Q: What chemical problem does this site pose?

A: The target, a response regulatory domain-containing protein from Undibacterium, mixes exposed aromatic and aliphatic side chains with serines and charged groups. An antibody Fv has to cover the greasy patches while satisfying the polar atoms between them. All structures and effects described here come from computational prediction and interface scoring, not measurement.

Q: Numbering runs sequentially along each chain, with heavy and light marking the antibody's residues. The target is: MGNTSTWIAVIDHDAATREALVTLLGTMEWKALSFSSGYLFIDSLRFTQPDCIILDLHMPYMSGFTIMSKLGQLAKKIPVIVLTRHELTEDFKQACLSSAVAILQKPIDEQALNTAIKKALNKKLASFSASRLAI

The starting Fv is: VH: EVKLVESGGGLVKLGGSLKLSCAASGFTFNFDLDSWVRQTPEKRLELVAAIFNFTGKIYYPDTVKGLFTISRDNAKNTLYLQMSRLKSEDTALYYCTRTNYNTPDDSLTTYWGQGTSVTVSS VL: DIVLTQSTSSLSASLGDRVTITCRASQDISDFLSWYQQRPDGTVKLLIYYASRLASGVPSRFSGSGSGTDYSLTITNLEQEDIATYFCQQGFGNPPFTFGGGTKLEIK

Folding the sequences together gives this model.
């Protein structure tokens, strides 16, 4: 059953970037589905939830910050990896890290991406375990 | 031009079974989210089954859980709804809907068929 | 279950008019609201998703607005083809994702 396999959502408005990321993730043996906008991704959450989100912050219509805020309003505890072209100032890092598990600067280094995914999936696993202990 | 055509409806006795089909034509890509929506004689709409195709995750409301089964045949571009132990409240016009999340214009696209009528008689 | 109430079950308007159809949710649904058009021949079309986003191919004379519990569909420059019944649907949180009772629009 493919229903329970780990999968990654890729959210980026640029079609070439989305395709390249899904292909790259496939070579790392990660299952991925891409979304061209935050609206489409948010709609998909009605029926399914990814194990990790790779998210471009700077998109038209609905920014990556808005998507992360909406996830909080929905109480979705999905680890987020942020992609950005901006230089990582301390203020920018603090704004992102309250909501994301990692921040990667474009152009993306393949090994940095794989490390961030493994960290995100381990953090999801640790958070799930902590929830069970608290109950 | 994408077209969805439902079939398999008709008159069925109380407690009977039917299998509805939804054939898609006019495209070559897979749909991401598929569903069945029914409209009762009172004109009320109810989602009765959905499947998110990437994961295979399926939803049924409690009213039909264990009685209805949604499935796909990707080779035939066909969506199915198997209905069992039909009750009078299952009388409705049954629509299939099929959604693509990766459209070129960055908008949601959801297609609906024309509907197929199911009448459950005592 | 989240109940959607469309308080007006039918309305009449003239060609060229501006009409507004409302949908009230029994709880905050955080803009997870869609609008559908069902024509008299039974064909159904998605108009609006996420409260205010136009679906693909929908004319700009349709618009959606609202937040929280109160949402509206507005149609400007009403045309003959707009004779239909309009339904809202919420998609908030967990199923069931319920529909409003519908508002039938007639053009006199």
């Amino acid at each position: 059953m493919g229903n329970t396999s780990t999968w990654i959502a890729v959210i980026d408005h640029d079609a070439a970037t989305r395709e390249a990321l899904v292909t790259l993730l496939g070579t790392m043996e990660w299952k991925a589905l891409s979304f061209s906008s935050g609206y489409l991704f948010i709609d998909s959450l009605r029926f399914t939830q990814p194990d990790c989100i790779i998210l471009d912050l700077h998109m038209p219509y609905m920014s990556g910050f808005t998507i992360m805020s909406k996830l909080g309003q929905l109480a979705k505890k999905i680890p987020v990896i942020v992609l950005t072209r901006h230089e990582l100032t301390e203020d920018f890092k603090q704004a992102c890290l309250s909501s994301a598990v990692a921040i990667l600067q474009k152009p993306i280094d393949e090994q940095a991406l794989n490390t961030a995914i493994k960290k995100a999936l381990n953090k999801k696993l640790a958070s799930f375990s902590a929830s069970r202990l608290a109950i | 031009e994408v077209k969805l055509v439902e079939s398999g409806g008709g008159l069925v006795k109380l407690g009977g079974s039917l299998k509805l089909s939804c054939a898609a034509s006019g495209f070559t890509f897979n749909f991401d989210l598929d569903s069945w929506v029914r409209q009762t004689p009172e004109k009320r709409l109810e989602l009765v089954a959905a499947i998110f195709n990437f994961t295979g995750k399926i939803y049924y409301p409690d009213t039909v859980k264990g009685l209805f089964t949604i499935s796909r045949d990707n080779a035939k571009n066909t969506l199915y709804l198997q209905m069992s132990r039909l009750k009078s409240e299952d009388t409705a016009l049954y629509y299939c809907t099929r959604t693509n999340y990766n459209t070129p214009d960055d908008s949601l696209t959801t297609y609906w068929g024309q509907g197929t009528s199911v009448t459950v008689s005592s | 279950d989240i109940v959607l109430t469309q308080s007006t079950s039918s309305l009449s308007a003239s060609l060229g008019d501006r009409v507004t159809i409302t949908c009230r949710a029994s709880q905050d649904i955080s803009d997870f609201l869609s609008w559908y058009q069902q024509r008299p021949d039974g064909t159904v079309k998605l108009l609006i998703y996420y409260a205010s986003r136009l679906a693909s191919g929908v004319p700009s004379r349709f618009s959606g607005s609202g937040s929280g519990t109160d949402y509206s569909l507005t149609i400007t420059n009403l045309e003959q083809e707009d004779i239909a019944t309009y339904f809202c649907q919420q998609g908030f949180g967990n199923p069931p994702f319920t529909f409003g009772g519908g508002t039938k629009l007639e053009i006199k």

What does heavy Y101->N do?

A: Heavy Y101, in CDR-H3, lies against target F35, L40, D43 and S44 and hydrogen-bonds to D43. With asparagine, predicted affinity falls sharply, and no reliable bound arrangement emerges. A short amide probably cannot replace the ring's broad surface.

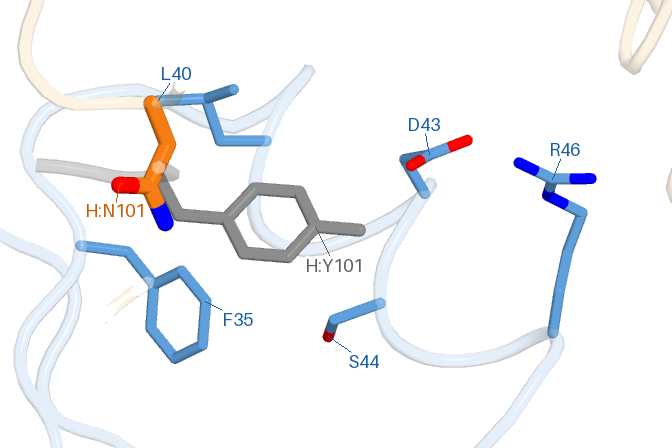
Heavy Y101->N near target F35, L40, D43 and S44, with the old side chain gray, the new orange and the target blue. Throughout, dashed lines are the polar contacts of just the one model drawn; the text goes by what most predictions agree on, which may be fewer bonds.

Q: And heavy Y101->V?

A: Valine replaces the same ring and its bond to D43. Predicted binding is greatly reduced, again without a trustworthy pose. A small hydrophobic group seems to be insufficient too.

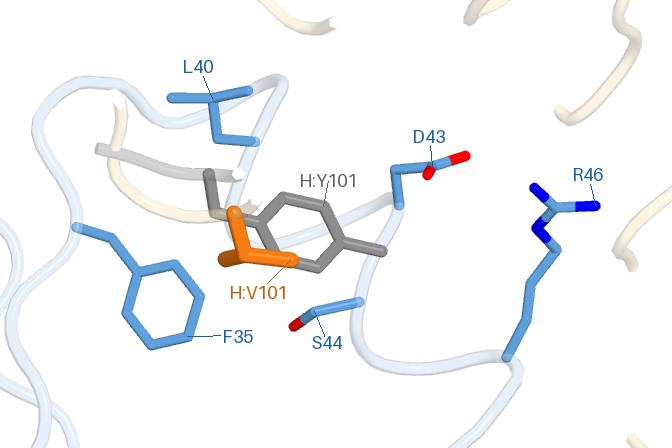
Heavy Y101->V near target F35, L40, D43 and S44.

Q: What about heavy F54->L in CDR-H2?

A: The phenylalanine contacts target W7, K31, A32 and L33, and its backbone bonds to K31. Predicted affinity is higher, so this variant becomes the baseline. Leucine keeps W7, K31 and A32 but loses L33 and the bond, while heavy D32 picks up L33 and heavy F52 reaches W7. The smaller side chain may let its neighbors settle closer.

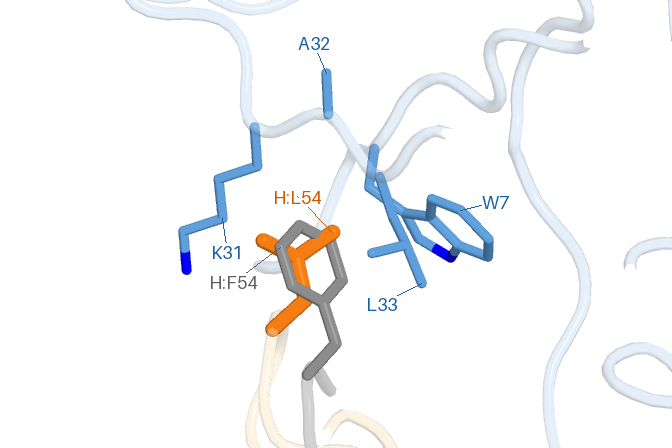
Heavy F54->L beside target W7, K31, A32 and L33.

Q: How does light N94->R fare?

A: This CDR-L3 asparagine only grazes target K76. The substitution is predicted to be neutral and is not kept. Arginine finds no lasting partner, suggesting a peripheral position.

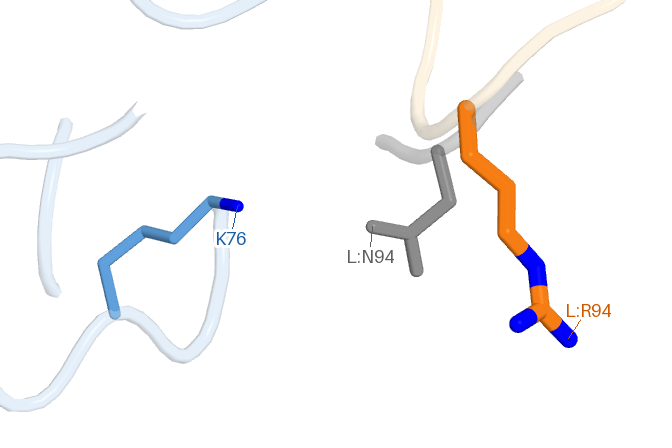
Light N94->R near target K76.

Q: What happens with heavy F52->Y?

A: In the baseline, this CDR-H2 ring rests on target W7, L33 and T48. The variant is far less likely to bind, by the model, which cannot place it confidently. The added hydroxyl may lack room or a partner in this largely nonpolar patch.

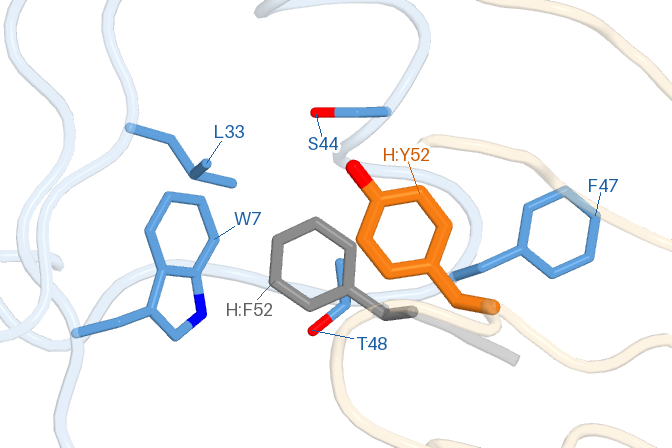
Heavy F52->Y among target W7, L33, F47 and T48.

Q: And heavy Y101->V, now alongside heavy L54?

A: The tyrosine still touches target F35, L40, D43 and S44. Predicted affinity drops steeply, with no dependable pose, so the CDR-H2 change does not appear to compensate for losing it.

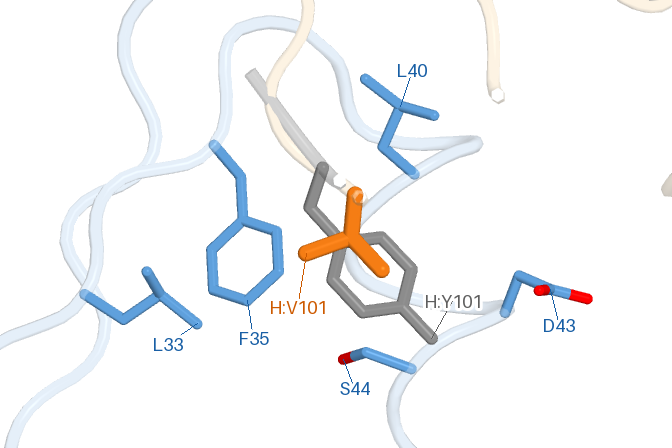
Heavy Y101->V near target L33, F35, L40, D43 and S44.

Q: What does heavy Y101->L give?

A: Leucine, larger than valine, takes over that same spot. It is predicted to be strongly deleterious. Only its contact with target F35 survives, and the surroundings shift: heavy L108 loses target L40, and light Y49 moves from target Y39 to D43. Together, the substitutions here suggest a need for tyrosine's flat ring, its hydroxyl, or both.

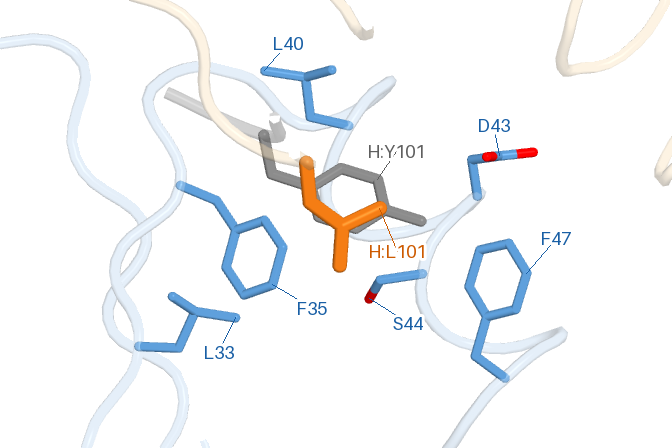
Heavy Y101->L near target F35, L40, D43 and S44.

Q: What about light R53->W?

A: This CDR-L2 arginine lies along target Y39. Predicted affinity is lower, and arginine stays. Tryptophan touches both Y39 and Y61, so the contacts alone do not explain the decline.

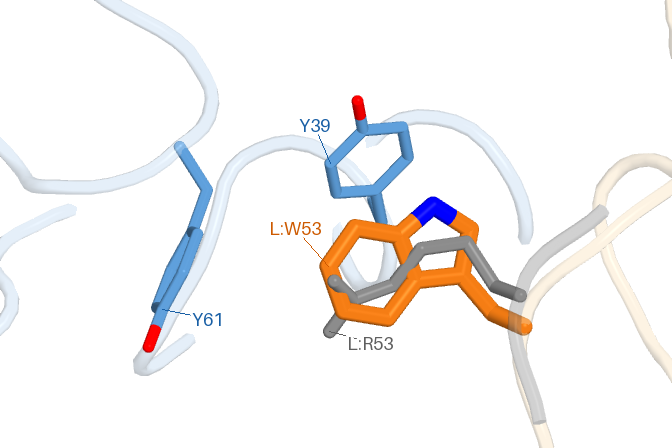
Light R53->W beside target Y39 and Y61.

Q: And light Y49->D?

A: This framework tyrosine also leans on target Y39. Predicted binding is reduced by a wide margin. The aspartate sits near target D43, and light Y50 loses target I42. Charge repulsion and lost aromatic packing probably outweigh the new hydrogen bonds from light Q89 and N94 to target R46 and K76.

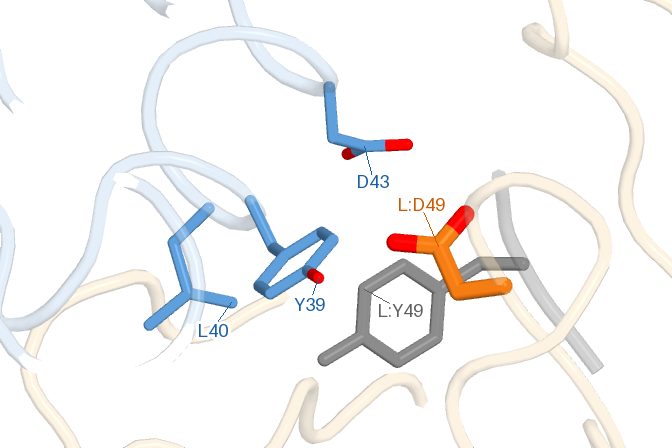
Light Y49->D near target Y39, L40 and D43.

Q: How does heavy F52->N turn out?

A: It removes the ring that covers target W7, L33 and T48. Predicted affinity is much lower. Asparagine merely brushes W7 and T48, heavy L54 loses W7, and heavy D32 loses L33. Since tyrosine also fares badly, the position seems to need both bulk and a nonpolar tip.

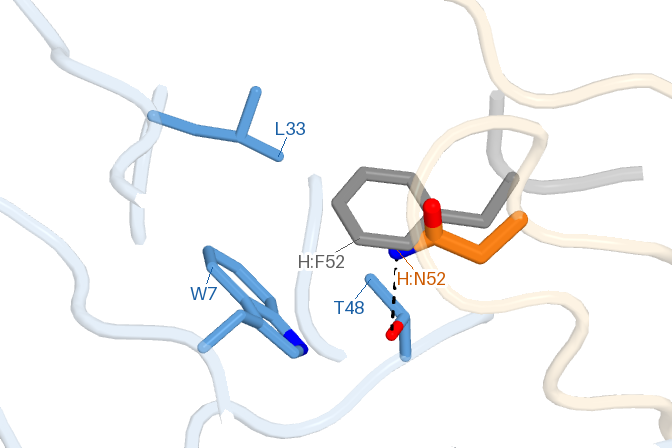
Heavy F52->N near target W7, L33 and T48.

Q: What follows from light Y50->D?

A: This CDR-L2 tyrosine spans target Y39, I42, M62 and K70, hydrogen-bonding to K70. The variant is much less likely to bind, by the model, and its placement is uncertain. Aspartate could in principle pair with the lysine, but probably cannot cover the hydrophobic surface around it.

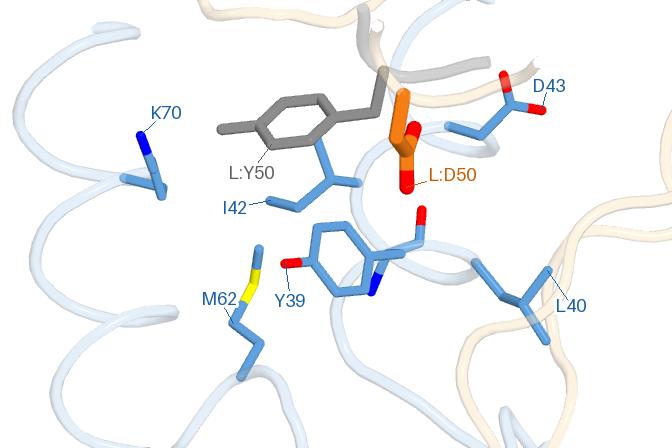
Light Y50->D, laid onto the baseline's pose, near target Y39, I42, M62 and K70.

Q: And light F92->Y?

A: The CDR-L3 phenylalanine sits against target L74. Predicted binding is essentially unchanged, and the baseline stands. Tyrosine hardly reaches L74, so this contact likely contributes little.

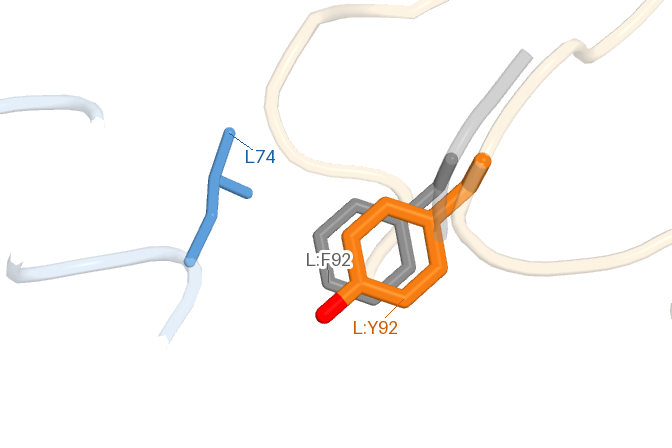
Light F92->Y beside target L74.

Q: What does heavy D106->S do?

A: This CDR-H3 aspartate hydrogen-bonds to target S36. Predicted affinity rises, and serine joins heavy L54 in the baseline. It nestles against S36 and bonds to that residue's backbone, while its own backbone bonds to target S37; heavy L54 also gains target L33. A small, uncharged side chain plausibly lets the loop approach more closely.

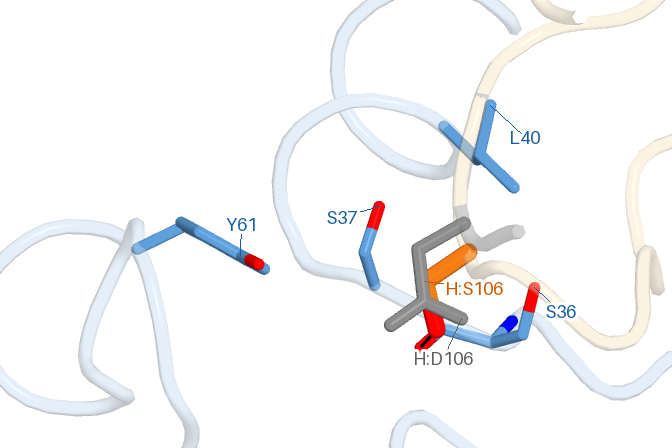
Heavy D106->S near target S36, S37, L40 and Y61.

Q: What about heavy T110->E?

A: This CDR-H3 threonine has no persistent contact with the target. The substitution is predicted to be highly deleterious. Glutamate makes no lasting contact either, but heavy N102 loses a bond to target R18, and heavy S106 loses its S36 packing and S37 bond. The effect is probably indirect, through the loop's shape.

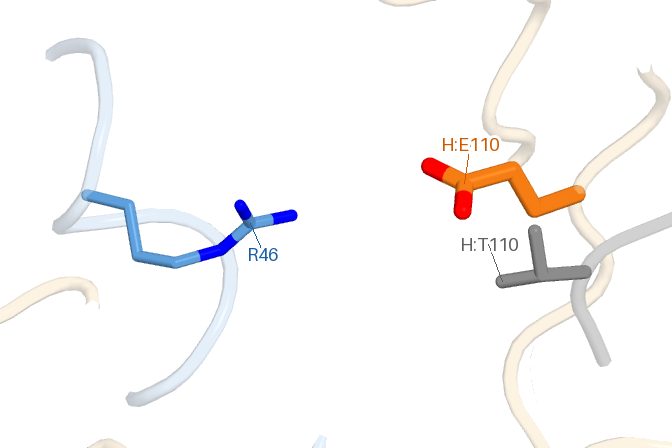
Heavy T110->E near target R46.

Q: And heavy T99->I?

A: This threonine, at the base of CDR-H3, also lacks a stable target contact. Predicted binding is improved, and isoleucine is kept. It only skims target D43 and R46, too little to explain the gain; it may support the loop from beneath.

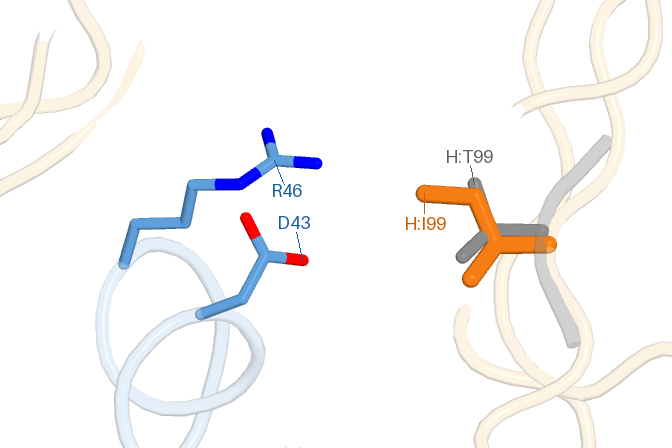
Heavy T99->I near target D43 and R46.

Q: Which design comes out best overall?

A: The one combining heavy F54->L, D106->S and T99->I. Its predicted affinity is far higher than the starting Fv's, and its interface is modelled with confidence. Its sequence is: VH: EVKLVESGGGLVKLGGSLKLSCAASGFTFNFDLDSWVRQTPEKRLELVAAIFNLTGKIYYPDTVKGLFTISRDNAKNTLYLQMSRLKSEDTALYYCTRINYNTPDSSLTTYWGQGTSVTVSS VL: DIVLTQSTSSLSASLGDRVTITCRASQDISDFLSWYQQRPDGTVKLLIYYASRLASGVPSRFSGSGSGTDYSLTITNLEQEDIATYFCQQGFGNPPFTFGGGTKLEIK

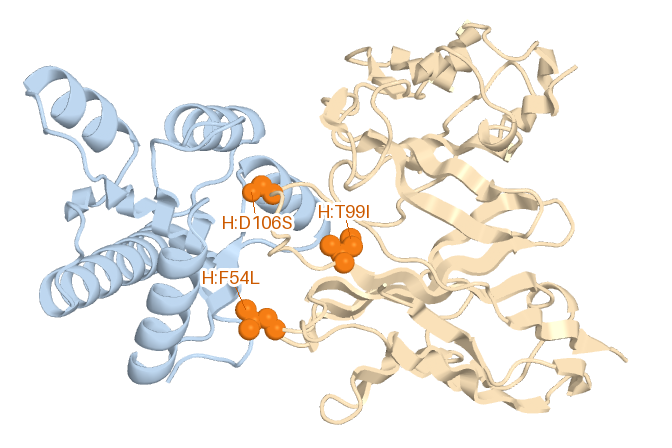
The final complex, with the target pale blue, the Fv pale orange and the side chains that differ from the start as orange spheres.

Q: What does this target want from a binder?

A: The predictions favor a set of aromatic anchors: heavy Y101 over target F35 and L40, bonded to D43; heavy F52 on target W7, L33, F47 and T48; and light Y49 and Y50 around target Y39, with light Y50 also reaching I42 and K70. Around these, they prefer leucine at heavy 54, a small serine at heavy 106 against target S36 and S37, isoleucine at heavy 99, and arginine over tryptophan at light 53. Light 92 and 94 tolerate the substitutions tried.

They disfavor shrinking the anchors, adding a hydroxyl at heavy 52, and placing acids at light 49, light 50 or heavy 110, even though that last position makes no steady contact with the target.